User: The target is a DUF427 domain-containing protein from Hyphomonadaceae.

Target sequence: MRRHLEPSPDHPISIESKATPVRIILAGEPVLVSRSHLELREASYPPALYLPHEEMDLSHLVPSDHSTWCPYKGEASYYHLRQADGTMVENAVWTYETPFPAVASIKNALAVYPDRVDAIQVG

Starting nanobody, numbered sequentially: EVQLVESGGGLVQPGGSLRLSCVGSGRFSSTYSVGWYRQAPGQEPEFLARIYIDGITKYADSVKGRFTISRDLAKSTVYLQMDYLKPEDTAVYYCNALGFLPHEEAWGQGTQVTVSS

Structure prediction before any mutation:
């Protein structure tokens, strides 16, 4: 049974736009590059960086049939990351295509698991 | 999404005990906060207990003192020990997992618990 919850003092969510570029490095190559990002802070979790997809070369992304549900953000869709040699890092990238209104600004922005890439370079 | 399988439900007399198990895939019990909920027909789901990643537990007032949540990290399993069961404990019991990156929630299929004389 999937729940829909609103952010609250017990589970706060904030999103800050930042003009700082972000580069995702995999196997020595920048596979995702954005001129700006959104920094999402949720509860006591580490911040998550969301990269606006409209500025980026998406050729390294392969759609996945994997999905997850966040009761505060909605359904997340996933992509694999394809390396230059054709190997894939499974489900390394997530996105919310229809996020709940409280987090509408992250719609279609891409977030990456830090432990599934070689580096996330900010700045 | 993480796969959860509940077991241990069944028919029990008032005053009896049951232990529910929730087995998850992968590194489930060390990377997810795991809780138990129950739902009787026509009712909203009721929170019962949760064990957090750091091992801290929380209980609903309605079950405090009768229910105990625990985990076995080696077996990737979370348990709900239910003692002094009453007819009003009759419900489908669901295991719930919360992840934090991204924040995600998954449910098991449920296991029926029936308490009757």
């Amino acid at each position: 049974m999937r729940r829909h919850l609103e952010p609250s003092p017990d589970h706060p969510i904030s999103i800050e736009s930042k003009a700082t570029p972000v580069r995702i490095i995999l196997a020595g190559e920048p596979v995702l590059v954005s001129r700006s990002h959104l920094e999402l802070r949720e509860a006591s979790y580490p911040p998550a960086l969301y990269l606006p997809h409209e500025e980026m070369d998406l050729s390294h992304l392969v759609p996945s049939d994997h999905s997850t549900w966040c009761p505060y953000k909605g359904e997340a869709s996933y992509y694999h990351l394809r390396q230059a040699d054709g190997t894939m890092v499974e489900n390394a990238v997530w996105t919310y295509e229809t996020p709940f209104p409280a987090v509408a600004s992250i719609k279609n922005a891409l977030a990456v698991y830090p432990d599934r890439v070689d580096a996330i370079q900010v700045g | 999404e993480v796969q959860l399988v509940e077991s241990g439900g069944g028919l029990v007399q008032p005053g009896g005990s049951l232990r529910l198990s929730c087995v998850g895939s992968g590194r489930f019990s060390s990377t997810y906060s795991v809780g138990w909920y129950r739902q009787a027909p026509g009712q909203e789901p009721e929170f019962l207990a949760r064990i957090y990643i750091d091992g801290i537990t929380k209980y609903a007032d309605s079950v405090k003192g009768r229910f105990t949540i625990s985990r076995d990290l080696a077996k990737s399993t979370v348990y709900l020990q239910m003692d002094y069961l009453k007819p009003e404990d009759t419900a489908v019991y669901y295991c719930n997992a919360l992840g934090f990156l991204p924040h995600e929630e998954a449910w098991g299929q449920g296991t029926q618990v029936t308490v009757s004389s």

Reply: Nothing here is measured in a lab: the structures are predicted, and each effect is judged by a computed interface score.

User: What happens with Thr57Ile + Lys58Asp + Phe100Val + Pro102Gln in the nanobody?

Reply: Thr57 and Lys58, in CDR2, have no lasting contact with the target. In CDR3, Phe100 rests on target Tyr45 and Pro46, and Pro102 on Trp94 and Tyr113. The variant is predicted to strengthen binding and becomes the running best.

Ile57 and Asp58 stay clear of the target, while Val100 keeps the Tyr45 contact. Gln102 still lies against Trp94, and now hydrogen-bonds to target Thr68, Tyr78, Tyr96 and Tyr113, with a backbone bond to Lys73. An amide suits these hydroxyl groups, but with simultaneous edits none can take sole credit.

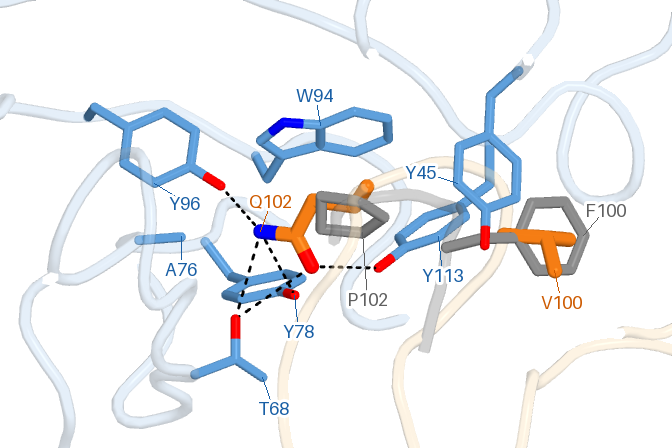
Pro102Gln and Phe100Val near target Tyr45, Thr68, Tyr78, Trp94, Tyr96 and Tyr113, with old side chains gray, new ones orange and target residues blue. In every panel, a dashed line is a polar contact in that particular model; the text follows the consensus of the predictions, so the two can differ.

User: What does Leu101Asn do?

Reply: Leu101, in CDR3, nestles against target Trp94, Tyr113 and Pro114. Predicted binding is greatly reduced, and no reliable pose emerges. A small polar amide is probably a poor replacement for leucine against these rings.

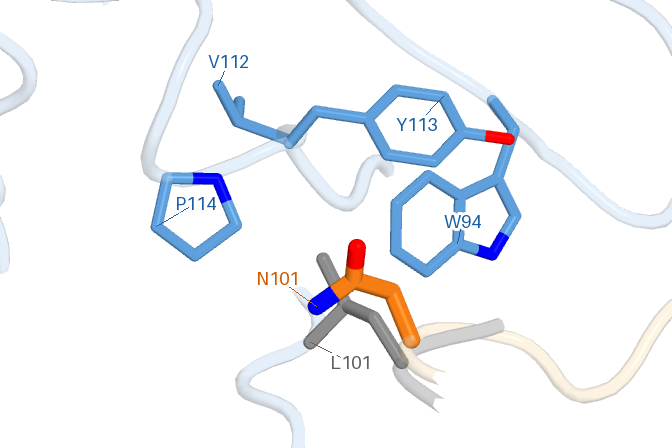
Leu101Asn beside target Trp94, Tyr113 and Pro114.

User: How about Gly99Ile + Val100Phe + Leu101Lys + Gln102Pro?

Reply: Gly99 has no persistent contact, Val100 meets target Tyr45, Leu101 covers the Trp94 patch, and Gln102 holds its hydrogen-bond network. This combination is far inferior by the score, and its placement is uncertain. Putting a charge on a nonpolar patch and removing the amide could both contribute, though their effects cannot be separated.

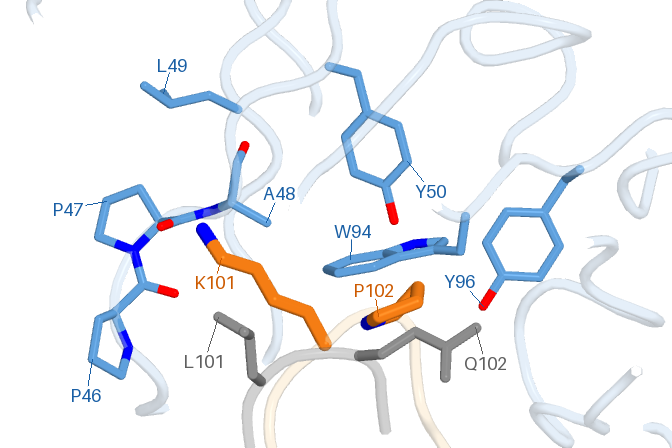
Gln102Pro and Leu101Lys, laid onto the earlier design's pose, near target Ala48, Trp94 and Tyr96.

User: What about Glu104Asp?

Reply: Glu104, in CDR3, leans on target Thr68. The edit is expected to hurt, and leaves no dependable pose. Aspartate keeps the charge but is one carbon shorter, so reach may matter here.

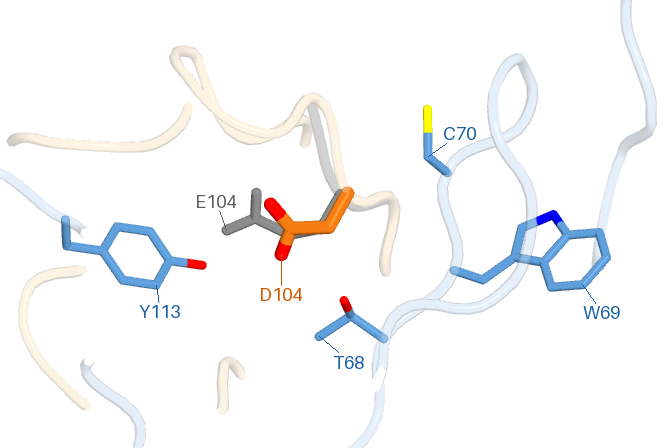
Glu104Asp near target Thr68, Trp69 and Tyr113.

User: And His103Lys?

Reply: His103, also in CDR3, hydrogen-bonds to target Glu42 and sits against it and Tyr45. Predicted binding is essentially unchanged, so histidine stays. Lysine touches the same residues and forms a salt bridge with Glu42, apparently exchanging one polar interaction for another of similar worth.

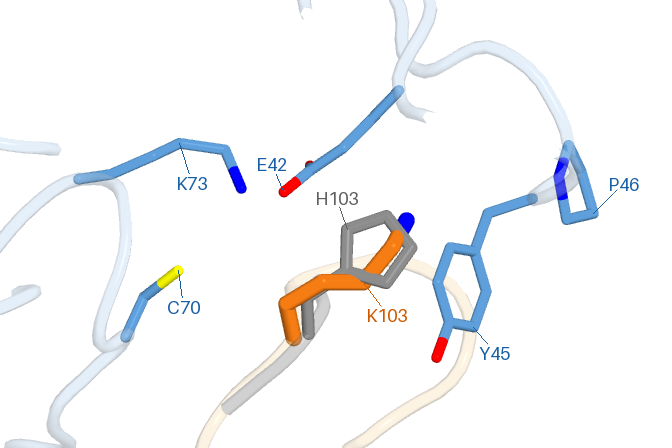
His103Lys beside target Glu42 and Tyr45.

User: How does Glu105Leu fare?

Reply: This CDR3 glutamate forms a salt bridge with target Arg3, pairs backbone to backbone with Trp69, and touches Pro71. The edit is predicted to destabilize the complex severely, with no trustworthy arrangement of the chains. Leucine could in principle keep the backbone bond, so losing the charge pair is the likelier cause.

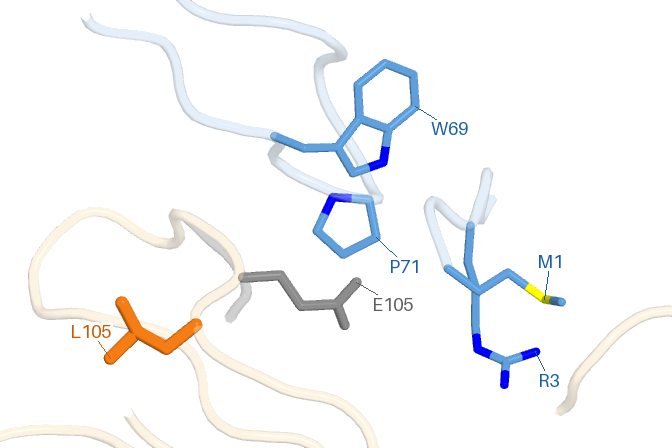
Glu105Leu near target Arg3, Trp69 and Pro71.

User: What comes of Ser33Leu?

Reply: Ser33, in CDR1, only grazes target Tyr45. The variant is about level by the score and is not kept. Leucine does settle against Tyr45. Binder Leu101 also reaches target Ala48, Gln102 packs against Tyr113, and His103 hydrogen-bonds to Lys73, so more contacts need not mean a better prediction.

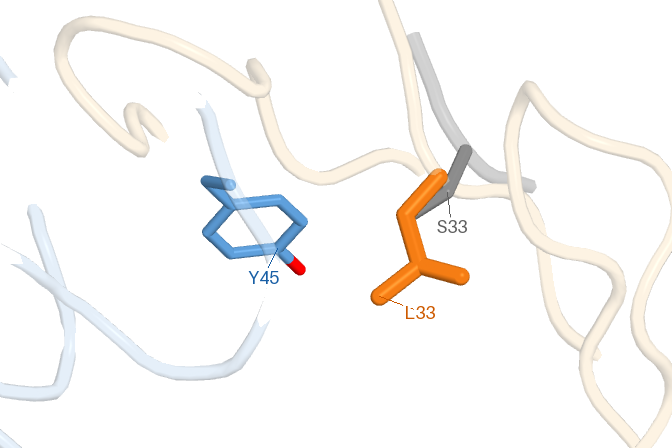
Ser33Leu beside target Tyr45.

User: What is the effect of Glu104His?

Reply: This again replaces the glutamate resting on target Thr68. It is predicted to weaken binding sharply, and no convincing pose results. Together with the aspartate result, that suggests both glutamate's length and its charge matter, although the Thr68 contact alone does not explain such sensitivity.

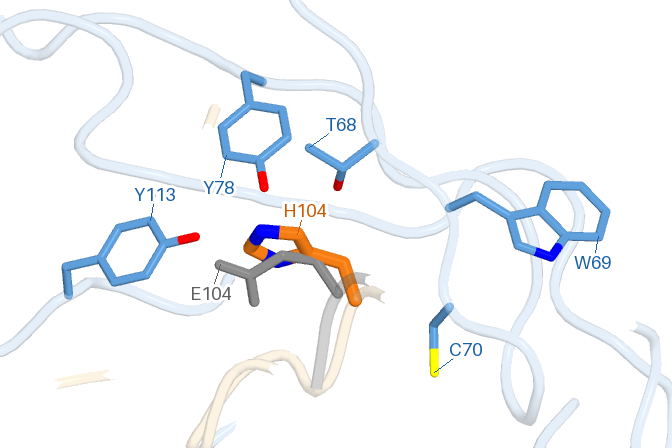
Glu104His near target Thr68, Tyr78 and Tyr113.

User: What about Leu98Pro?

Reply: Leu98, near the start of CDR3, lies against target Pro71. Proline is expected to hurt badly, leaving the binding geometry unresolved. It removes leucine's nonpolar reach and restricts the backbone, either of which could unsettle the loop.

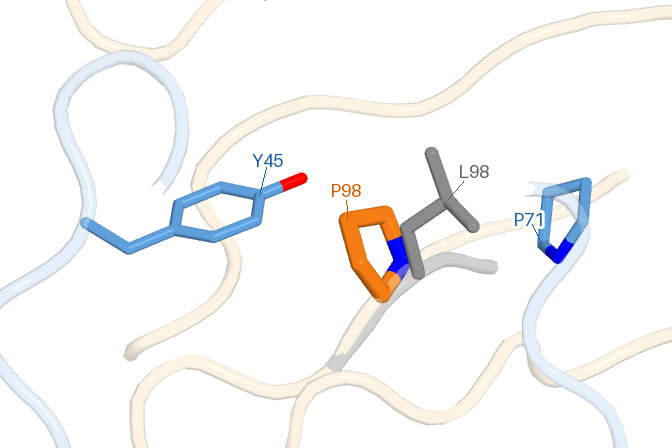
Leu98Pro near target Tyr45 and Pro71.

User: How does Leu98Asp + Val100Phe + Leu101Pro + Gln102Pro compare?

Reply: The old residues touch, in order, target Pro71, Tyr45, the Trp94 patch, and the hydroxyl cluster that includes Tyr78 and Tyr96. Predicted binding is much reduced, without a credible pose. Both leucines and the amide are gone, and adjacent prolines may distort CDR3, so no single edit can be blamed.

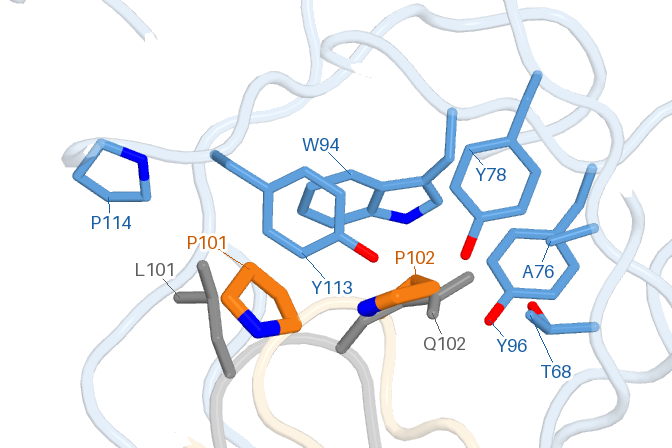
Gln102Pro and Leu101Pro near target Tyr78, Trp94, Tyr96, Tyr113 and Pro114.

User: And Tyr52Phe?

Reply: Tyr52, in CDR2, just brushes target Tyr45. The edit is expected to make little difference, and tyrosine is retained. Phenylalanine makes the same faint contact, suggesting that the hydroxyl contributes little.

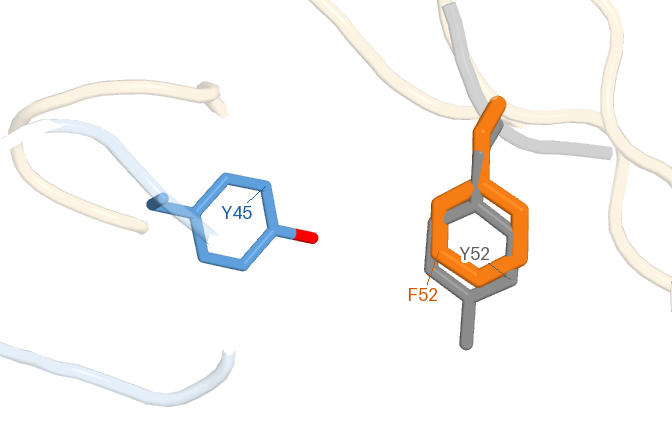
Tyr52Phe beside target Tyr45.

User: What does His103Trp do?

Reply: Histidine sits against target Glu42 and Tyr45, hydrogen-bonding to the former. Tryptophan is predicted to stabilize the complex, and this variant becomes the running best.

The hydrogen bond disappears, but the larger ring keeps both packing partners and extends to target His11 and Ala43. Since lysine's salt bridge brings no gain, broad coverage seems to matter more here than pairing with Glu42.

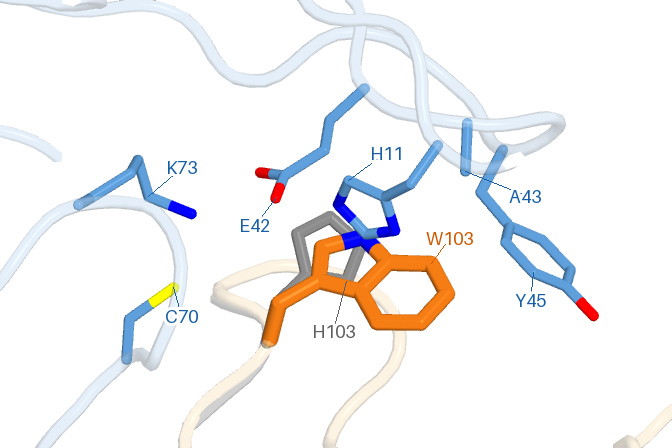
His103Trp among target His11, Glu42, Ala43 and Tyr45.

User: With Trp103 in place, what happens with Gln102Pro?

Reply: Gln102 bonds to target Thr68, Tyr78, Tyr96, Tyr113 and Lys73, and rests on Trp94. Restoring the starting proline is predicted to weaken binding greatly.

Proline touches Trp94 and Tyr113 but makes none of those hydrogen bonds. Binder Leu98 also leaves target Pro71, and Arg27 loses a salt bridge with Asp115. New links from binder Glu1 to target Arg2 and Ser67 do not compensate. This isolated edit points to the glutamine network as an anchor.

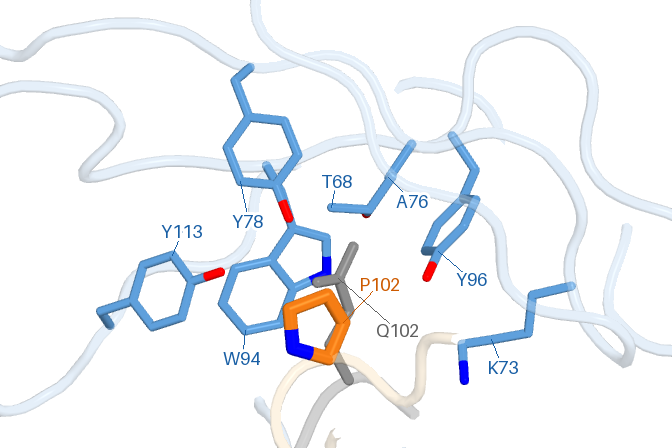
Gln102Pro among target Thr68, Lys73, Tyr78, Trp94, Tyr96 and Tyr113.

User: What about Ile53Val + Leu98Ser + Val100Ile + Trp103Tyr?

Reply: Ile53, in CDR2, skims target Tyr45. Leu98 meets Pro71, Val100 meets Tyr45, and Trp103 spans His11, Glu42, Ala43 and Tyr45. By the score, the variant is far inferior.

Val53 and Ser98 have no stable contacts, and Ile100 only grazes Tyr45 and Pro46. Tyr103 keeps His11 and Tyr45 but trades Glu42 and Ala43 for Cys70, Pro71 and Tyr72. Binder Gln102 also loses its bond to target Thr68. The loop probably seats less well, though the responsible edit is unclear.

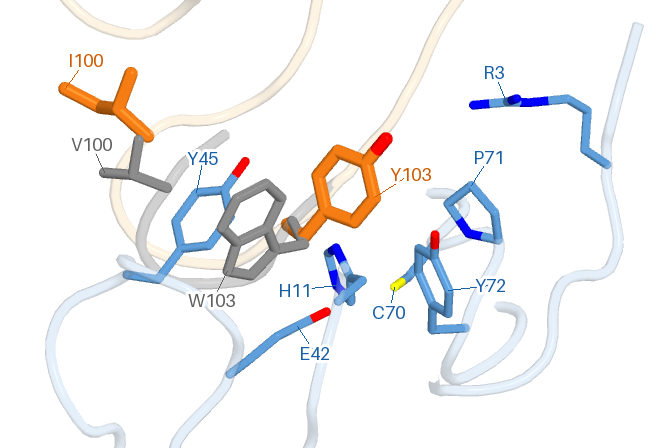
Trp103Tyr and Val100Ile near target His11, Glu42, Tyr45, Cys70, Pro71 and Tyr72.

User: How does Ile53Pro fare?

Reply: Ile53 has only that marginal contact with target Tyr45. Predicted binding is improved, and proline joins the running best. It touches Tyr45 just as lightly, so the contacts do not explain the gain. Proline might steady the CDR2 backbone.

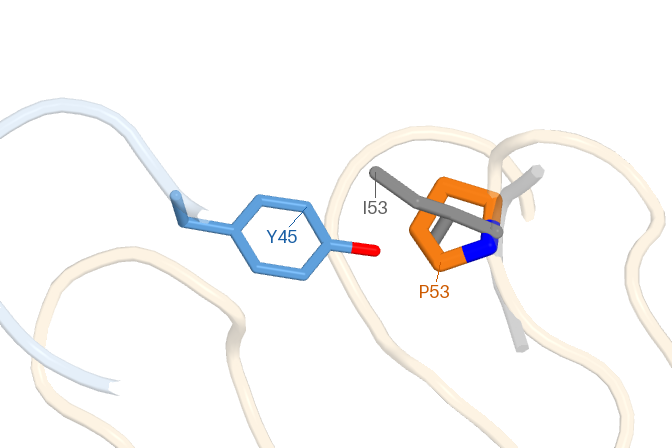
Ile53Pro beside target Tyr45.

User: What does Gln102Pro do alongside Pro53?

Reply: Gln102 has the same hydrogen-bond partners and still lies on target Trp94. The edit is expected to hurt substantially. Proline keeps only packing against Trp94 and Tyr113, while binder Leu98 loses target Pro71 and Leu101 loses Ala48. The CDR2 change apparently cannot cover for the missing amide.

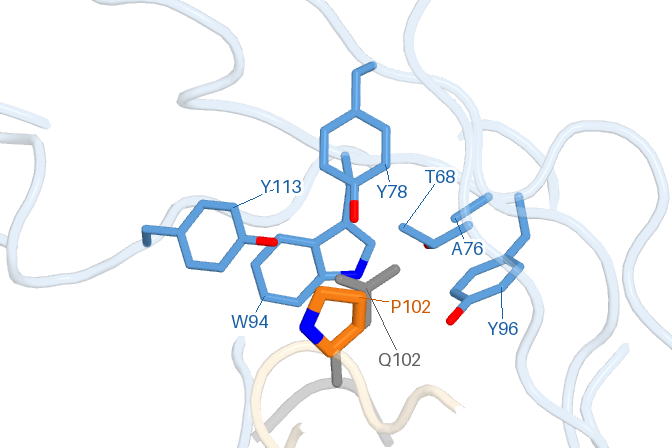
Gln102Pro near target Thr68, Tyr78, Trp94, Tyr96 and Tyr113.

User: And Tyr52Asn?

Reply: Tyr52 sits at the fringe of target Tyr45. Asparagine is superior by the score and is carried into the running best. Its contact is equally slight, leaving the gain unexplained at the interface. Since phenylalanine changes little, a small polar residue may simply suit the CDR2 loop better than a ring.

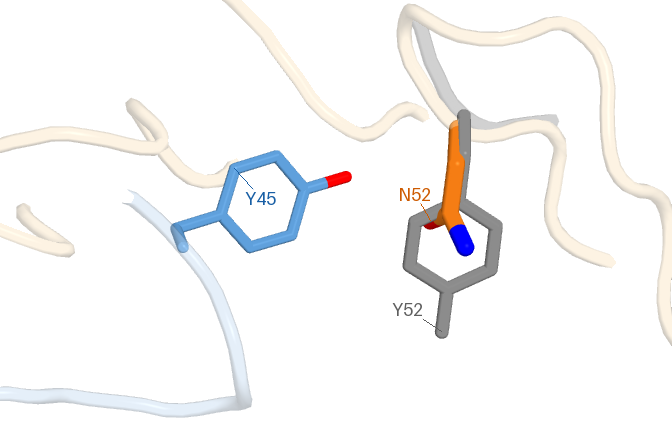
Tyr52Asn beside target Tyr45.

User: With Asn52 present, what comes of Gln102Pro?

Reply: Gln102 still ties together the target's hydroxyl cluster and Lys73, beside Trp94. Proline is predicted to destabilize the complex markedly. Again it only packs against Trp94 and Tyr113. Binder Leu98 leaves target Pro71, and framework Tyr37 loses a hydrogen bond to Arg3, suggesting that glutamine helps position the wider interface.

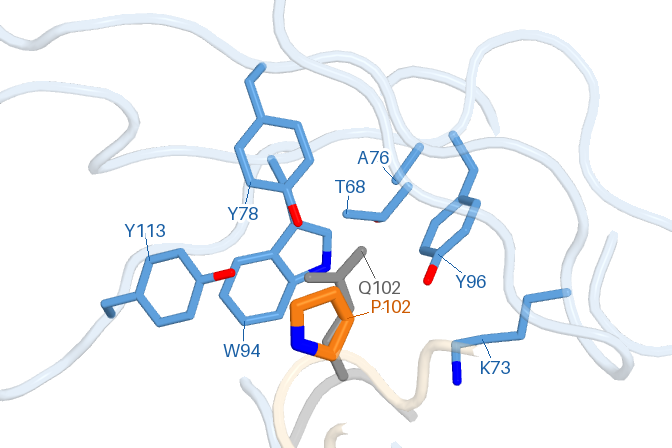
Gln102Pro among target Thr68, Lys73, Tyr78, Trp94, Tyr96 and Tyr113.

User: What does Leu101Asn do on this running best?

Reply: Leu101 now contacts target Ala48 as well as Trp94, Tyr113 and Pro114. Predicted binding is sharply reduced. Asparagine keeps only Tyr113, and new hydrogen bonds from binder Gly99 to target Tyr45 and from Glu104 to Tyr113 do not offset the loss. This patch appears to need a nonpolar side chain.

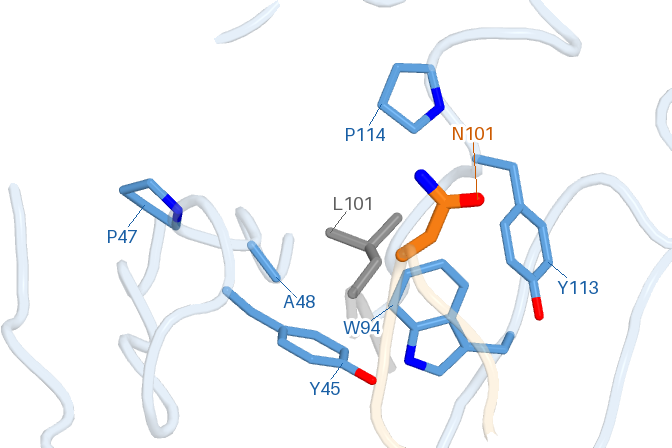
Leu101Asn near target Ala48, Trp94, Tyr113 and Pro114.

User: Which design is best overall, and what does this target want from a binder?

Reply: The best carries Tyr52Asn + Ile53Pro + Thr57Ile + Lys58Asp + Phe100Val + Pro102Gln + His103Trp. It is far superior to the start by the score, and its interface is predicted with confidence.

Its sequence: EVQLVESGGGLVQPGGSLRLSCVGSGRFSSTYSVGWYRQAPGQEPEFLARINPDGIIDYADSVKGRFTISRDLAKSTVYLQMDYLKPEDTAVYYCNALGVLQWEEAWGQGTQVTVSS

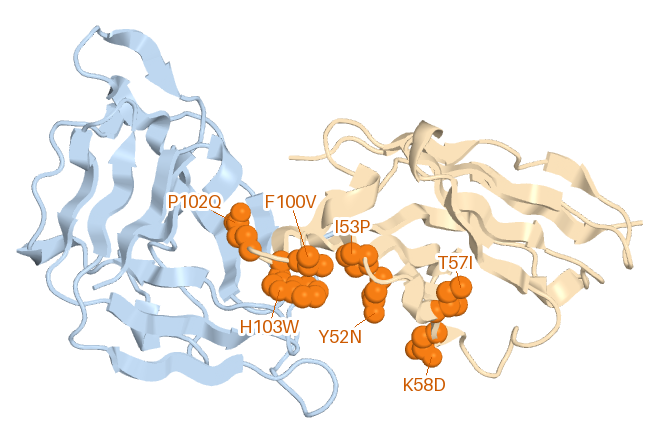
The whole final complex, with the target pale blue, the binder pale orange and side chains that differ from the start as orange spheres.

The predictions favor an interface carried by CDR3. They favor leucine at 101 against target Ala48, Trp94, Tyr113 and Pro114, and glutamine at 102 to bond with the hydroxyls of Thr68, Tyr78, Tyr96 and Tyr113. Position 103 does best with tryptophan's broad ring across His11, Glu42, Ala43 and Tyr45. Glutamate is preferred at 104, beside Thr68, and at 105, opposite Arg3, as is leucine at 98 against Pro71.

Binder Val100 touches target Tyr45 but is never tested alone, and framework Pro45, Tyr94 and Trp107 support the interface at target Met1. In CDR2, the predictions favor Asn52 and Pro53 despite their slight contacts.

They disfavor proline at 98 or 102, a small polar residue at 101, aspartate or histidine at 104, and a nonpolar replacement at 105. Extra packing at 33 or a salt bridge from 103 brings no predicted gain.